Biochemist: The target is the zona pellucida sperm-binding protein 1/4 Ig-like domain-containing protein of Acipenser ruthenus, possibly one domain of it: MMLKVPKDEFIDLTIKFLVVDANGRYVFAEHIASQCKYSVKKDLDESWLFETAYDGCYVQMEGNQASLQVVLLATAADGRIEITENVPVKCIITTDVEPHPTDYPMNRFTMGDPLYC

The starting binder is a nanobody: QVQLVETGGGLVQAGGSLRLSCAASGNTSSININGWYRQAPGKQRELVAAILSRDNINYADSVQGRFTISRDNAKNAVYLQMNSLTPEDTAVYFCNALDTNAEPDDDDYDYWGQGTQVTVSS

Co-folded model of the target and the binder:
Amino acid sequence: MMLKVPKDEFIDLTIKFLVVDANGRYVFAEHIASQCKYSVKKDLDESWLFETAYDGCYVQMEGNQASLQVVLLATAADGRIEITENVPVKCIITTDVEPHPTDYPMNRFTMGDPLYC
Amino acid sequence: QVQLVETGGGLVQAGGSLRLSCAASGNTSSININGWYRQAPGKQRELVAAILSRDNINYADSVQGRFTISRDNAKNAVYLQMNSLTPEDTAVYFCNALDTNAEPDDDDYDYWGQGTQVTVSS
């Protein structure tokens, strides 16, 4: 499952990702990445990329749909939050479509369902 | 270093109201995400309300419409207004804060208060 944030969406801001644990706690995805099968990195085009396995922490499976509640943070250099967005990352698992990352919408901070993960 | 202190807990009759306060002290300049959690006897700690920004506030379904979280940045304080209380709201209430400027490997990026008891009698 992937969430991609293009570099030019948040000029001069740092992008961070939170996940929500079973008790509703907000946890930095990068803090738990190794034990939770997450990857948080900049891609080759300098976009921010969050990835998780389908069995990563707090990923919920319902039929052929995987979902994870993510919070996108855009922070200034002093740690002040400029933007927050609740992002329900959803993937429908199918073999008929080539994989594509979930793109961040230009006019909204809410993601639709990706065709692949 | 950040310290959180809850006040305003107590005993109240069902249908009543309480206002909890969480005062933050220390280096609070990057504390931007605040929450209230509660733990009833024999249960896990659960989210009650979180304020992630002025326009991003999350409530547990069980308290939606009855409780209101707010933040006063000038006072470094976070509040929980609790209305229409029921005995099921009886718990220890904990204030929580996240340092959004912390590095991923930092152990000190979230902080907890000691808790305040709320008891709702029938």

Where do they meet?

Structural biologist: Numbering each chain sequentially, the binder's framework meets target residues 23 to 25, and CDR1 lies by target Gly79 and Ile81. CDR2 covers the target's strand residues Tyr26, Thr84 and Asn86, while CDR3 reaches its Lys16, Arg25, Phe28 and helical His31. All structures and outcomes here are computed predictions, not laboratory measurements. Each mutant is compared with the parent sequence, the best design so far.

Biochemist: Do the binder substitutions A102G and D105E raise predicted binding?

Structural biologist: They don't; it is flat, so the parent sequence stays. In CDR3, position 102 loses its backbone hydrogen bond to target Lys16, and 105 still only grazes target His31. Binder Tyr109 gains a hydrogen bond to that histidine, perhaps compensating.

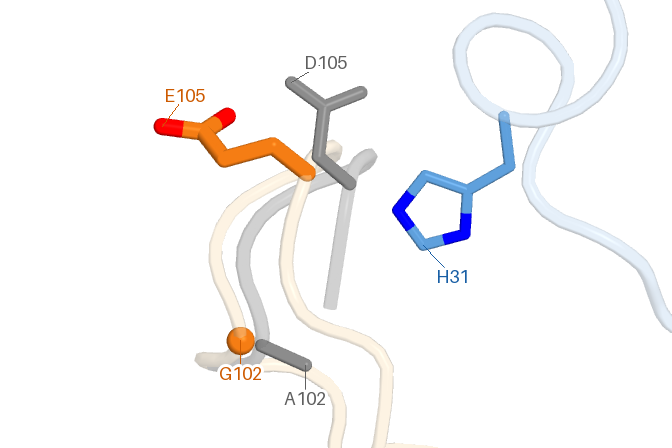
A102G and D105E near target His31, with old side chains gray, new ones orange and target residues blue. Only one of the repeated predictions is pictured each time, with dashes for its possible hydrogen bonds; the text follows the consensus of the predictions, so the two can differ.

Biochemist: Is N101L predicted to be better, worse or the same?

Structural biologist: Far worse. CDR3's Asn101 rests against target Gly79, and the leucine mutant cannot be placed reliably. That loop may suit a polar amide better than a hydrophobic branch.

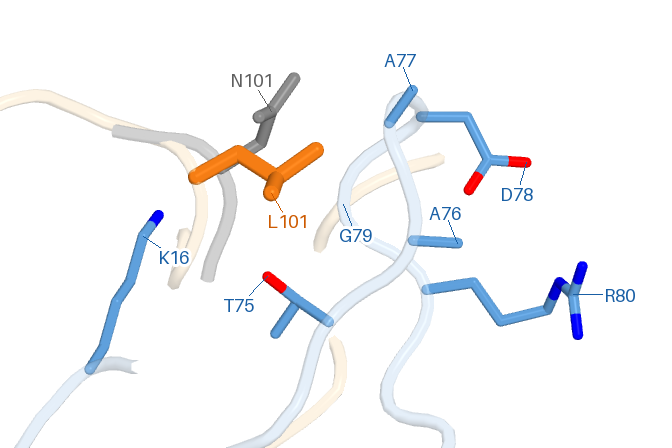
N101L overlaid on the parent's pose, near target Lys16 and Gly79.

Biochemist: Rank D99H with Y109F against the parent sequence.

Structural biologist: They look equivalent in prediction. CDR3 position 99 still just brushes target Phe28. Tyr109 lay against target Phe28 and His31, whereas phenylalanine only skims the former. Other contacts fade too, though binder Gln44 gains a hydrogen bond to target Asn23. Neither substitution is kept.

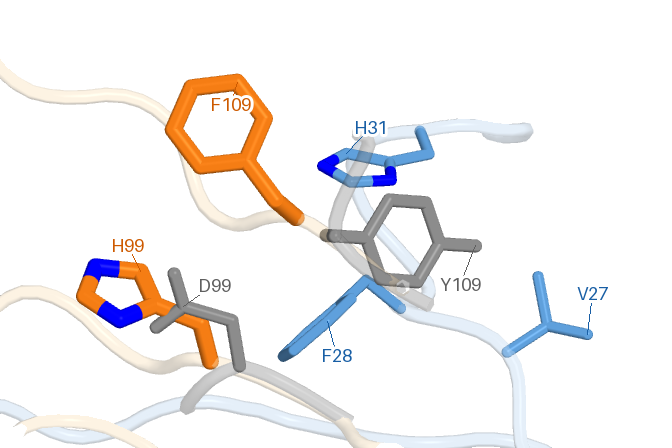
D99H and Y109F beside target Phe28 and His31.

Biochemist: After N58Y, how well is the nanobody expected to bind?

Structural biologist: Probably far less well. CDR2's Asn58 hydrogen-bonds to target Tyr26 and Asn86, and with tyrosine no dependable pose emerges. The ring may be too bulky there.

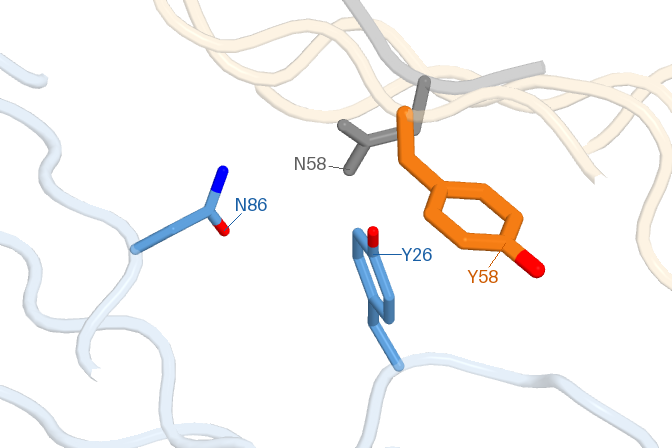
N58Y beside target Tyr26 and Asn86.

Biochemist: Say whether S53Y with N101Y raises predicted binding.

Structural biologist: It doesn't; it lowers it sharply, leaving the pose uncertain. Binder Ser53 had hydrogen-bonded to target Thr84, and Asn101 had touched target Gly79. Either new ring could crowd its site.

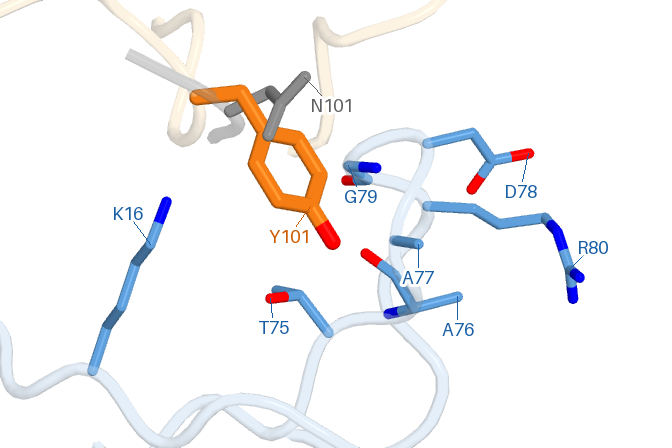
N101Y overlaid on the parent's pose, near target Thr75 through Arg80.

Biochemist: Is S30T with D110T better, worse or the same?

Structural biologist: Far worse in prediction, with no trustworthy placement. CDR1's Ser30 hardly reaches the target, but CDR3's Asp110 forms a salt bridge with target Arg25. Losing that charge is a plausible cause, though the pair doesn't isolate it.

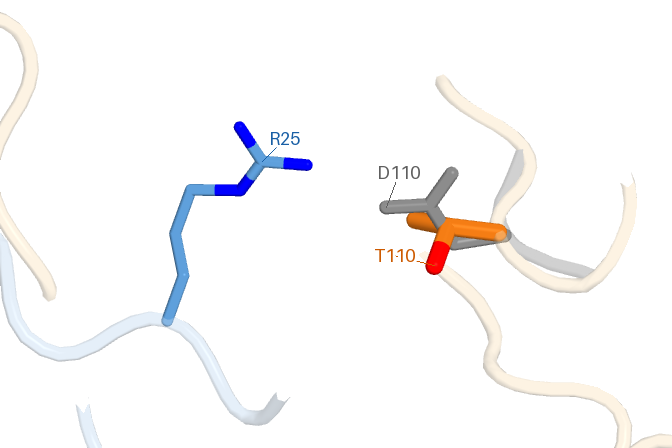
D110T overlaid on the parent's pose, beside target Arg25.

Biochemist: Which is predicted to bind more strongly, N32S or the parent sequence?

Structural biologist: Neither, so the parent stays. In CDR1, serine keeps contact with target Ile81 but loses asparagine's hydrogen bond to the target's Gly79 backbone, and binder Ile33 slips off Ile81. That hydrogen bond seems dispensable.

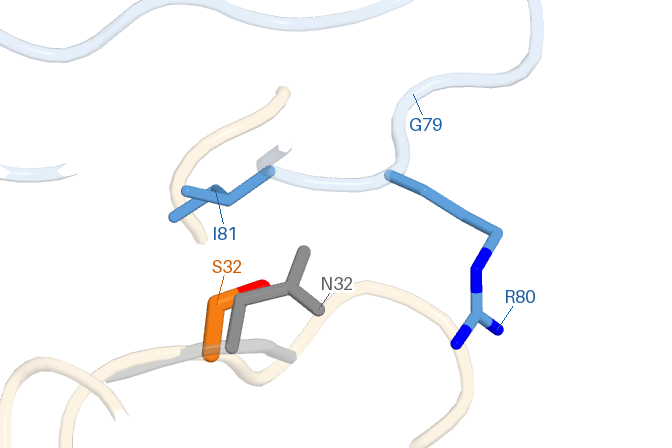
N32S beside target Gly79, Arg80 and Ile81.

Biochemist: After S53G, how good is predicted binding?

Structural biologist: Probably much poorer, and the pose is unresolved. Glycine removes the side chain that sat against target Thr84, where serine also made a hydrogen bond, and it may loosen CDR2.

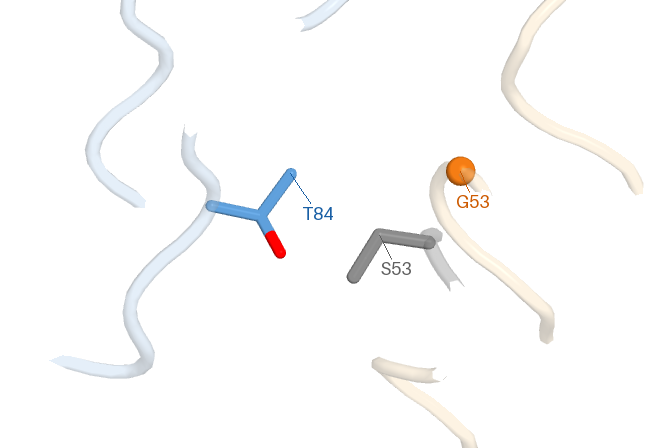
S53G overlaid on the parent's pose, beside target Thr84.

Biochemist: Does N56V raise predicted binding?

Structural biologist: It doesn't; it lowers it. CDR2's Asn56 hydrogen-bonds to target Thr84 and Asn86. Valine merely leans on Thr84, and binder Ser53 loses its bond to that threonine too. This patch appears to prefer polar partners.

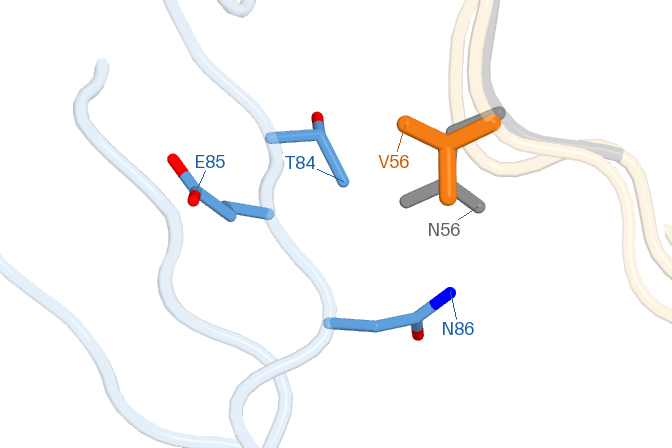
N56V beside target Thr84, Glu85 and Asn86.

Biochemist: Is P104E with D110N predicted to be better, worse or the same?

Structural biologist: Far worse, without a convincing pose. Binder Pro104 lay against target Glu30, with a backbone hydrogen bond to target His31. Glutamate might repel Glu30, while neutral Asn110 cannot keep the salt bridge to target Arg25. Either could matter.

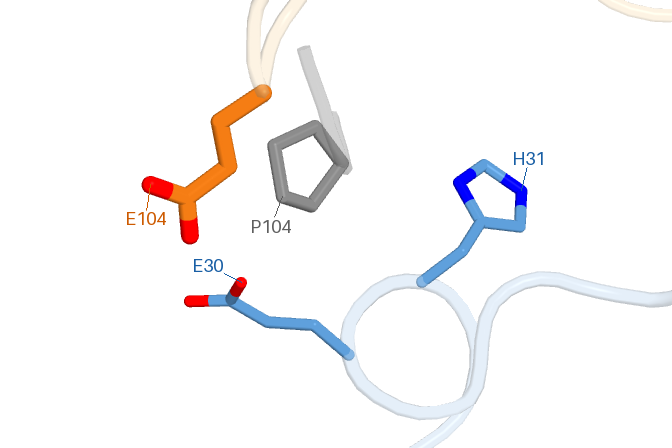
P104E overlaid on the parent's pose, beside target Glu30 and His31.

Biochemist: Rank N56Q with N101Y against the parent sequence.

Structural biologist: The parent is predicted to bind far more strongly, and the mutant's placement is unclear. Glutamine may overreach the hydrogen bonds to target Thr84 and Asn86, or tyrosine may crowd target Gly79.

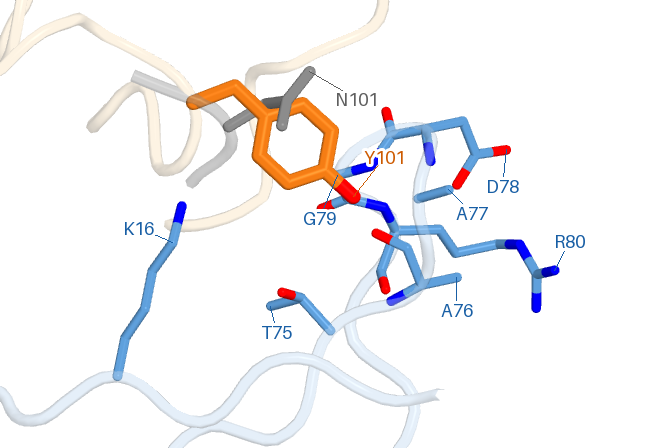
N101Y overlaid on the parent's pose, near target Lys16 and Gly79.

Biochemist: After L98Y and D110G, how well is it expected to bind?

Structural biologist: Probably far less well, with no reliable pose. CDR3's Leu98, which lay against target Tyr26, becomes bulkier, and the charge facing target Arg25 disappears again. Their effects can't be separated.

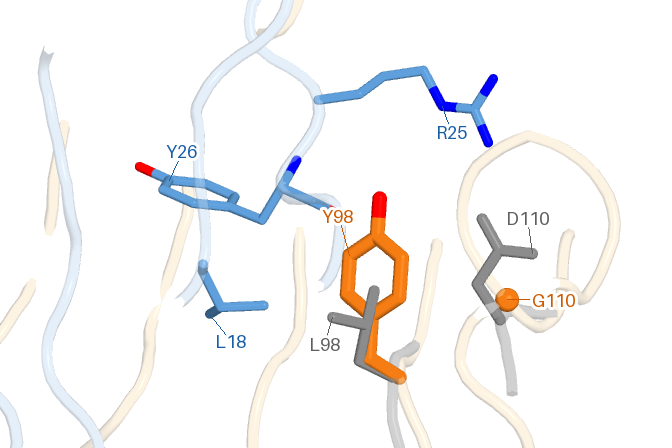
L98Y and D110G overlaid on the parent's pose, near target Leu18, Arg25 and Tyr26.

Biochemist: Say whether N58Y with D105N raises predicted binding.

Structural biologist: It doesn't; it lowers it greatly, and the pose is uncertain. Binder Asp105 only grazed target His31, while N58Y, facing target Tyr26 and Asn86, was enough for a large drop alone.

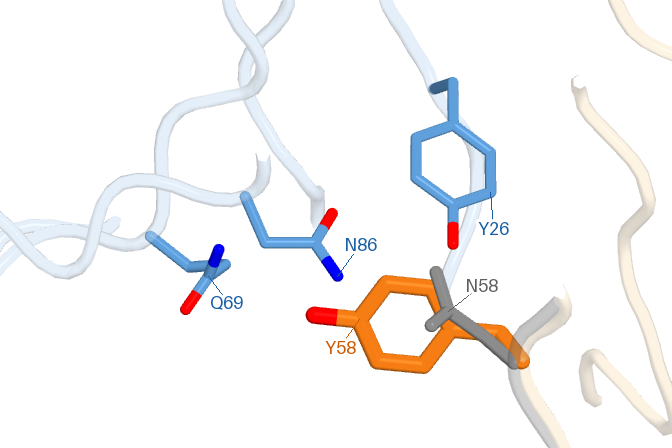
N58Y overlaid on the parent's pose, near target Tyr26, Gln69 and Asn86.

Biochemist: Is I31D predicted to be better, worse or the same?

Structural biologist: Better, and it becomes the parent sequence. CDR1's Ile31 had no consistent contact. Aspartate lies against target Arg80 and Ile81 and hydrogen-bonds to the Ile81 backbone, while its own backbone bonds to that of target Gly79. The nearby arginine may favor an acid. Binder Ser30 and Thr100 gain contacts, while Asn32 and Ile33 give some up.

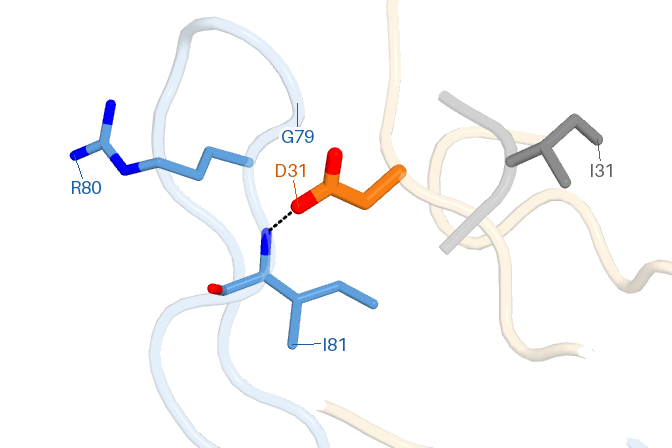
I31D beside target Gly79, Arg80 and Ile81.

Biochemist: Rank N101L against this new parent sequence.

Structural biologist: The parent is predicted to bind far more strongly, and leucine again leaves the pose unresolved. Binder Asn101 now only skims target Lys16 and Gly79, so its contacts don't explain the drop.

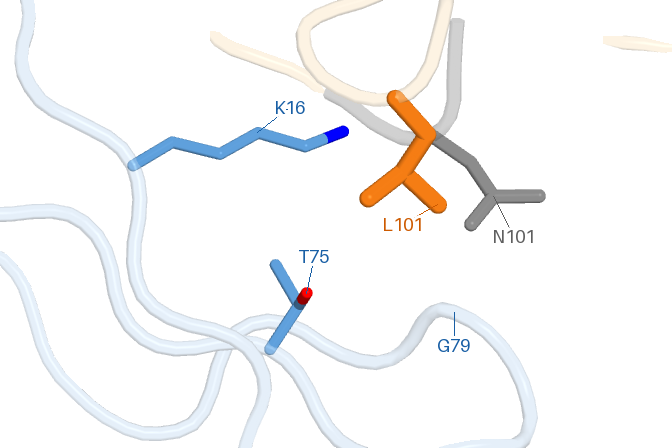
N101L overlaid on the parent's pose, near target Lys16, Thr75 and Gly79.

Biochemist: After Y109T, how well is it expected to bind?

Structural biologist: Probably better, and the substitution is kept. Threonine retains tyrosine's contacts with target Phe28 and His31, and binder Leu98 now reaches target Leu18. The smaller side chain may let CDR3 settle closer.

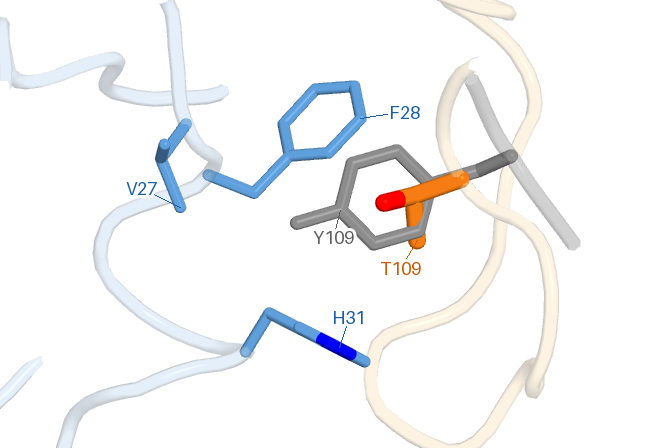
Y109T beside target Val27, Phe28 and His31.

Biochemist: Does L52Y raise predicted binding?

Structural biologist: It doesn't; it lowers it sharply, with no dependable placement. CDR2's Leu52 nestles among target Tyr26, Val71 and Thr84, a space that may be too tight for tyrosine.

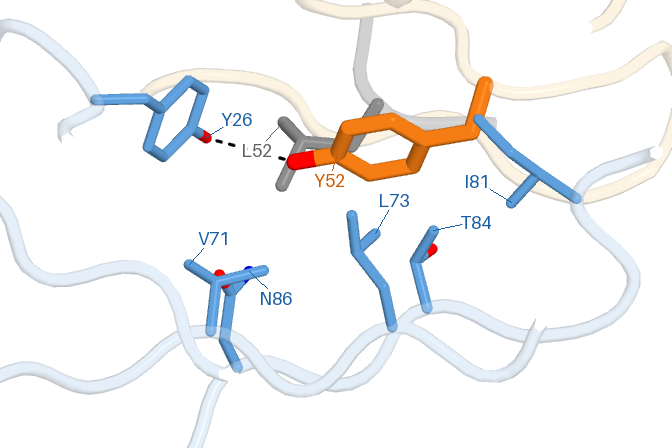
L52Y among target Tyr26, Val71 and Thr84.

Biochemist: Is T100W predicted to be better, worse or the same?

Structural biologist: Worse. CDR3's Thr100 touches target Leu73 and Ile81, and tryptophan extends that packing to target Lys16, Phe28 and Thr75. But binder positions 100 and 102 both lose their backbone hydrogen bonds to Lys16, suggesting that the bulk displaces the loop.

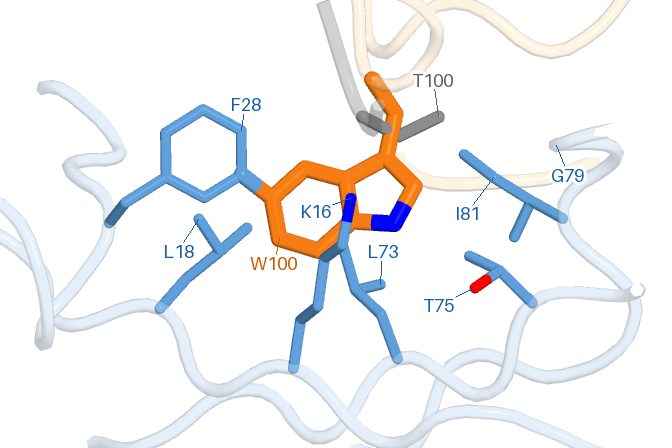
T100W among target Lys16, Phe28, Leu73, Thr75 and Ile81.

Biochemist: Rank N58I with T100V against the parent sequence.

Structural biologist: The mutant appears stronger in prediction, and both substitutions are kept. Valine, threonine's size but nonpolar, preserves the backbone bond to target Lys16 and the contacts with target Leu73 and Ile81, adding Thr75. Isoleucine gives up Asn58's hydrogen bond to target Tyr26, which also loses contact with binder Ala50, while binder Asn101 gains a hydrogen bond to the target's Gly79 backbone. Neither substitution can take sole credit.

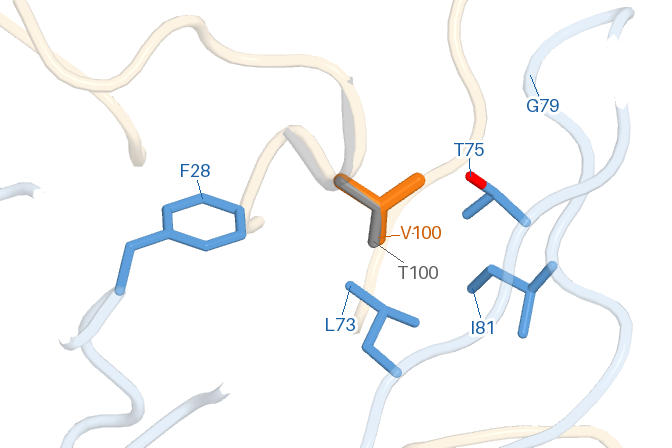
T100V among target Leu73, Thr75 and Ile81.

Biochemist: Which design is best overall?

Structural biologist: The one carrying I31D, N58I, T100V and Y109T, confidently modelled and predicted to bind far better than the start: QVQLVETGGGLVQAGGSLRLSCAASGNTSSDNINGWYRQAPGKQRELVAAILSRDNIIYADSVQGRFTISRDNAKNAVYLQMNSLTPEDTAVYFCNALDVNAEPDDDDTDYWGQGTQVTVSS

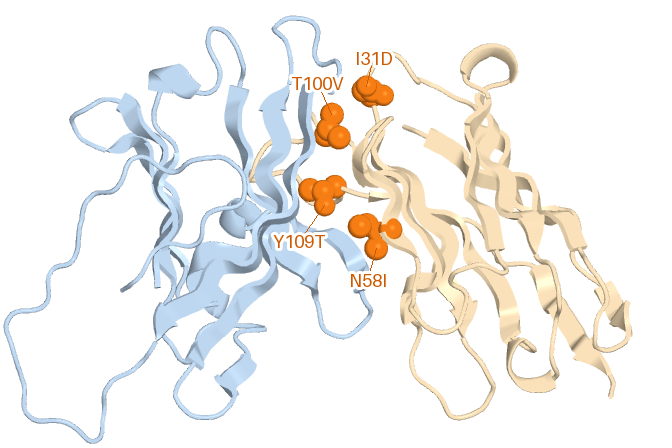
The final complex, target pale blue and binder pale orange, with the side chains changed from the start as orange spheres.

Biochemist: What does this target want from a binder?

Structural biologist: The predictions favor aspartate at binder position 31 against the target's Gly79 to Ile81 loop, and compact side chains at 100 and 109 that leave the CDR3 backbone bonded to target Lys16. They favor keeping binder Leu52 and Leu98 around target Tyr26, polar Ser53 and Asn56 by target Thr84, and Asn101. Asp110 probably belongs opposite target Arg25, though it was only changed in pairs. The framework contacts of binder Tyr37, Leu47 and Trp112 persist, untested.

They disfavor tyrosine at binder positions 52 and 58, tryptophan at 100, glycine at 53, valine at 56 and leucine at 101. Position 58 accepts isoleucine alongside Val100, so fit seems to matter more there than hydrogen bonding. Extra packing looks most useful when the CDR3 backbone keeps its hold on the target.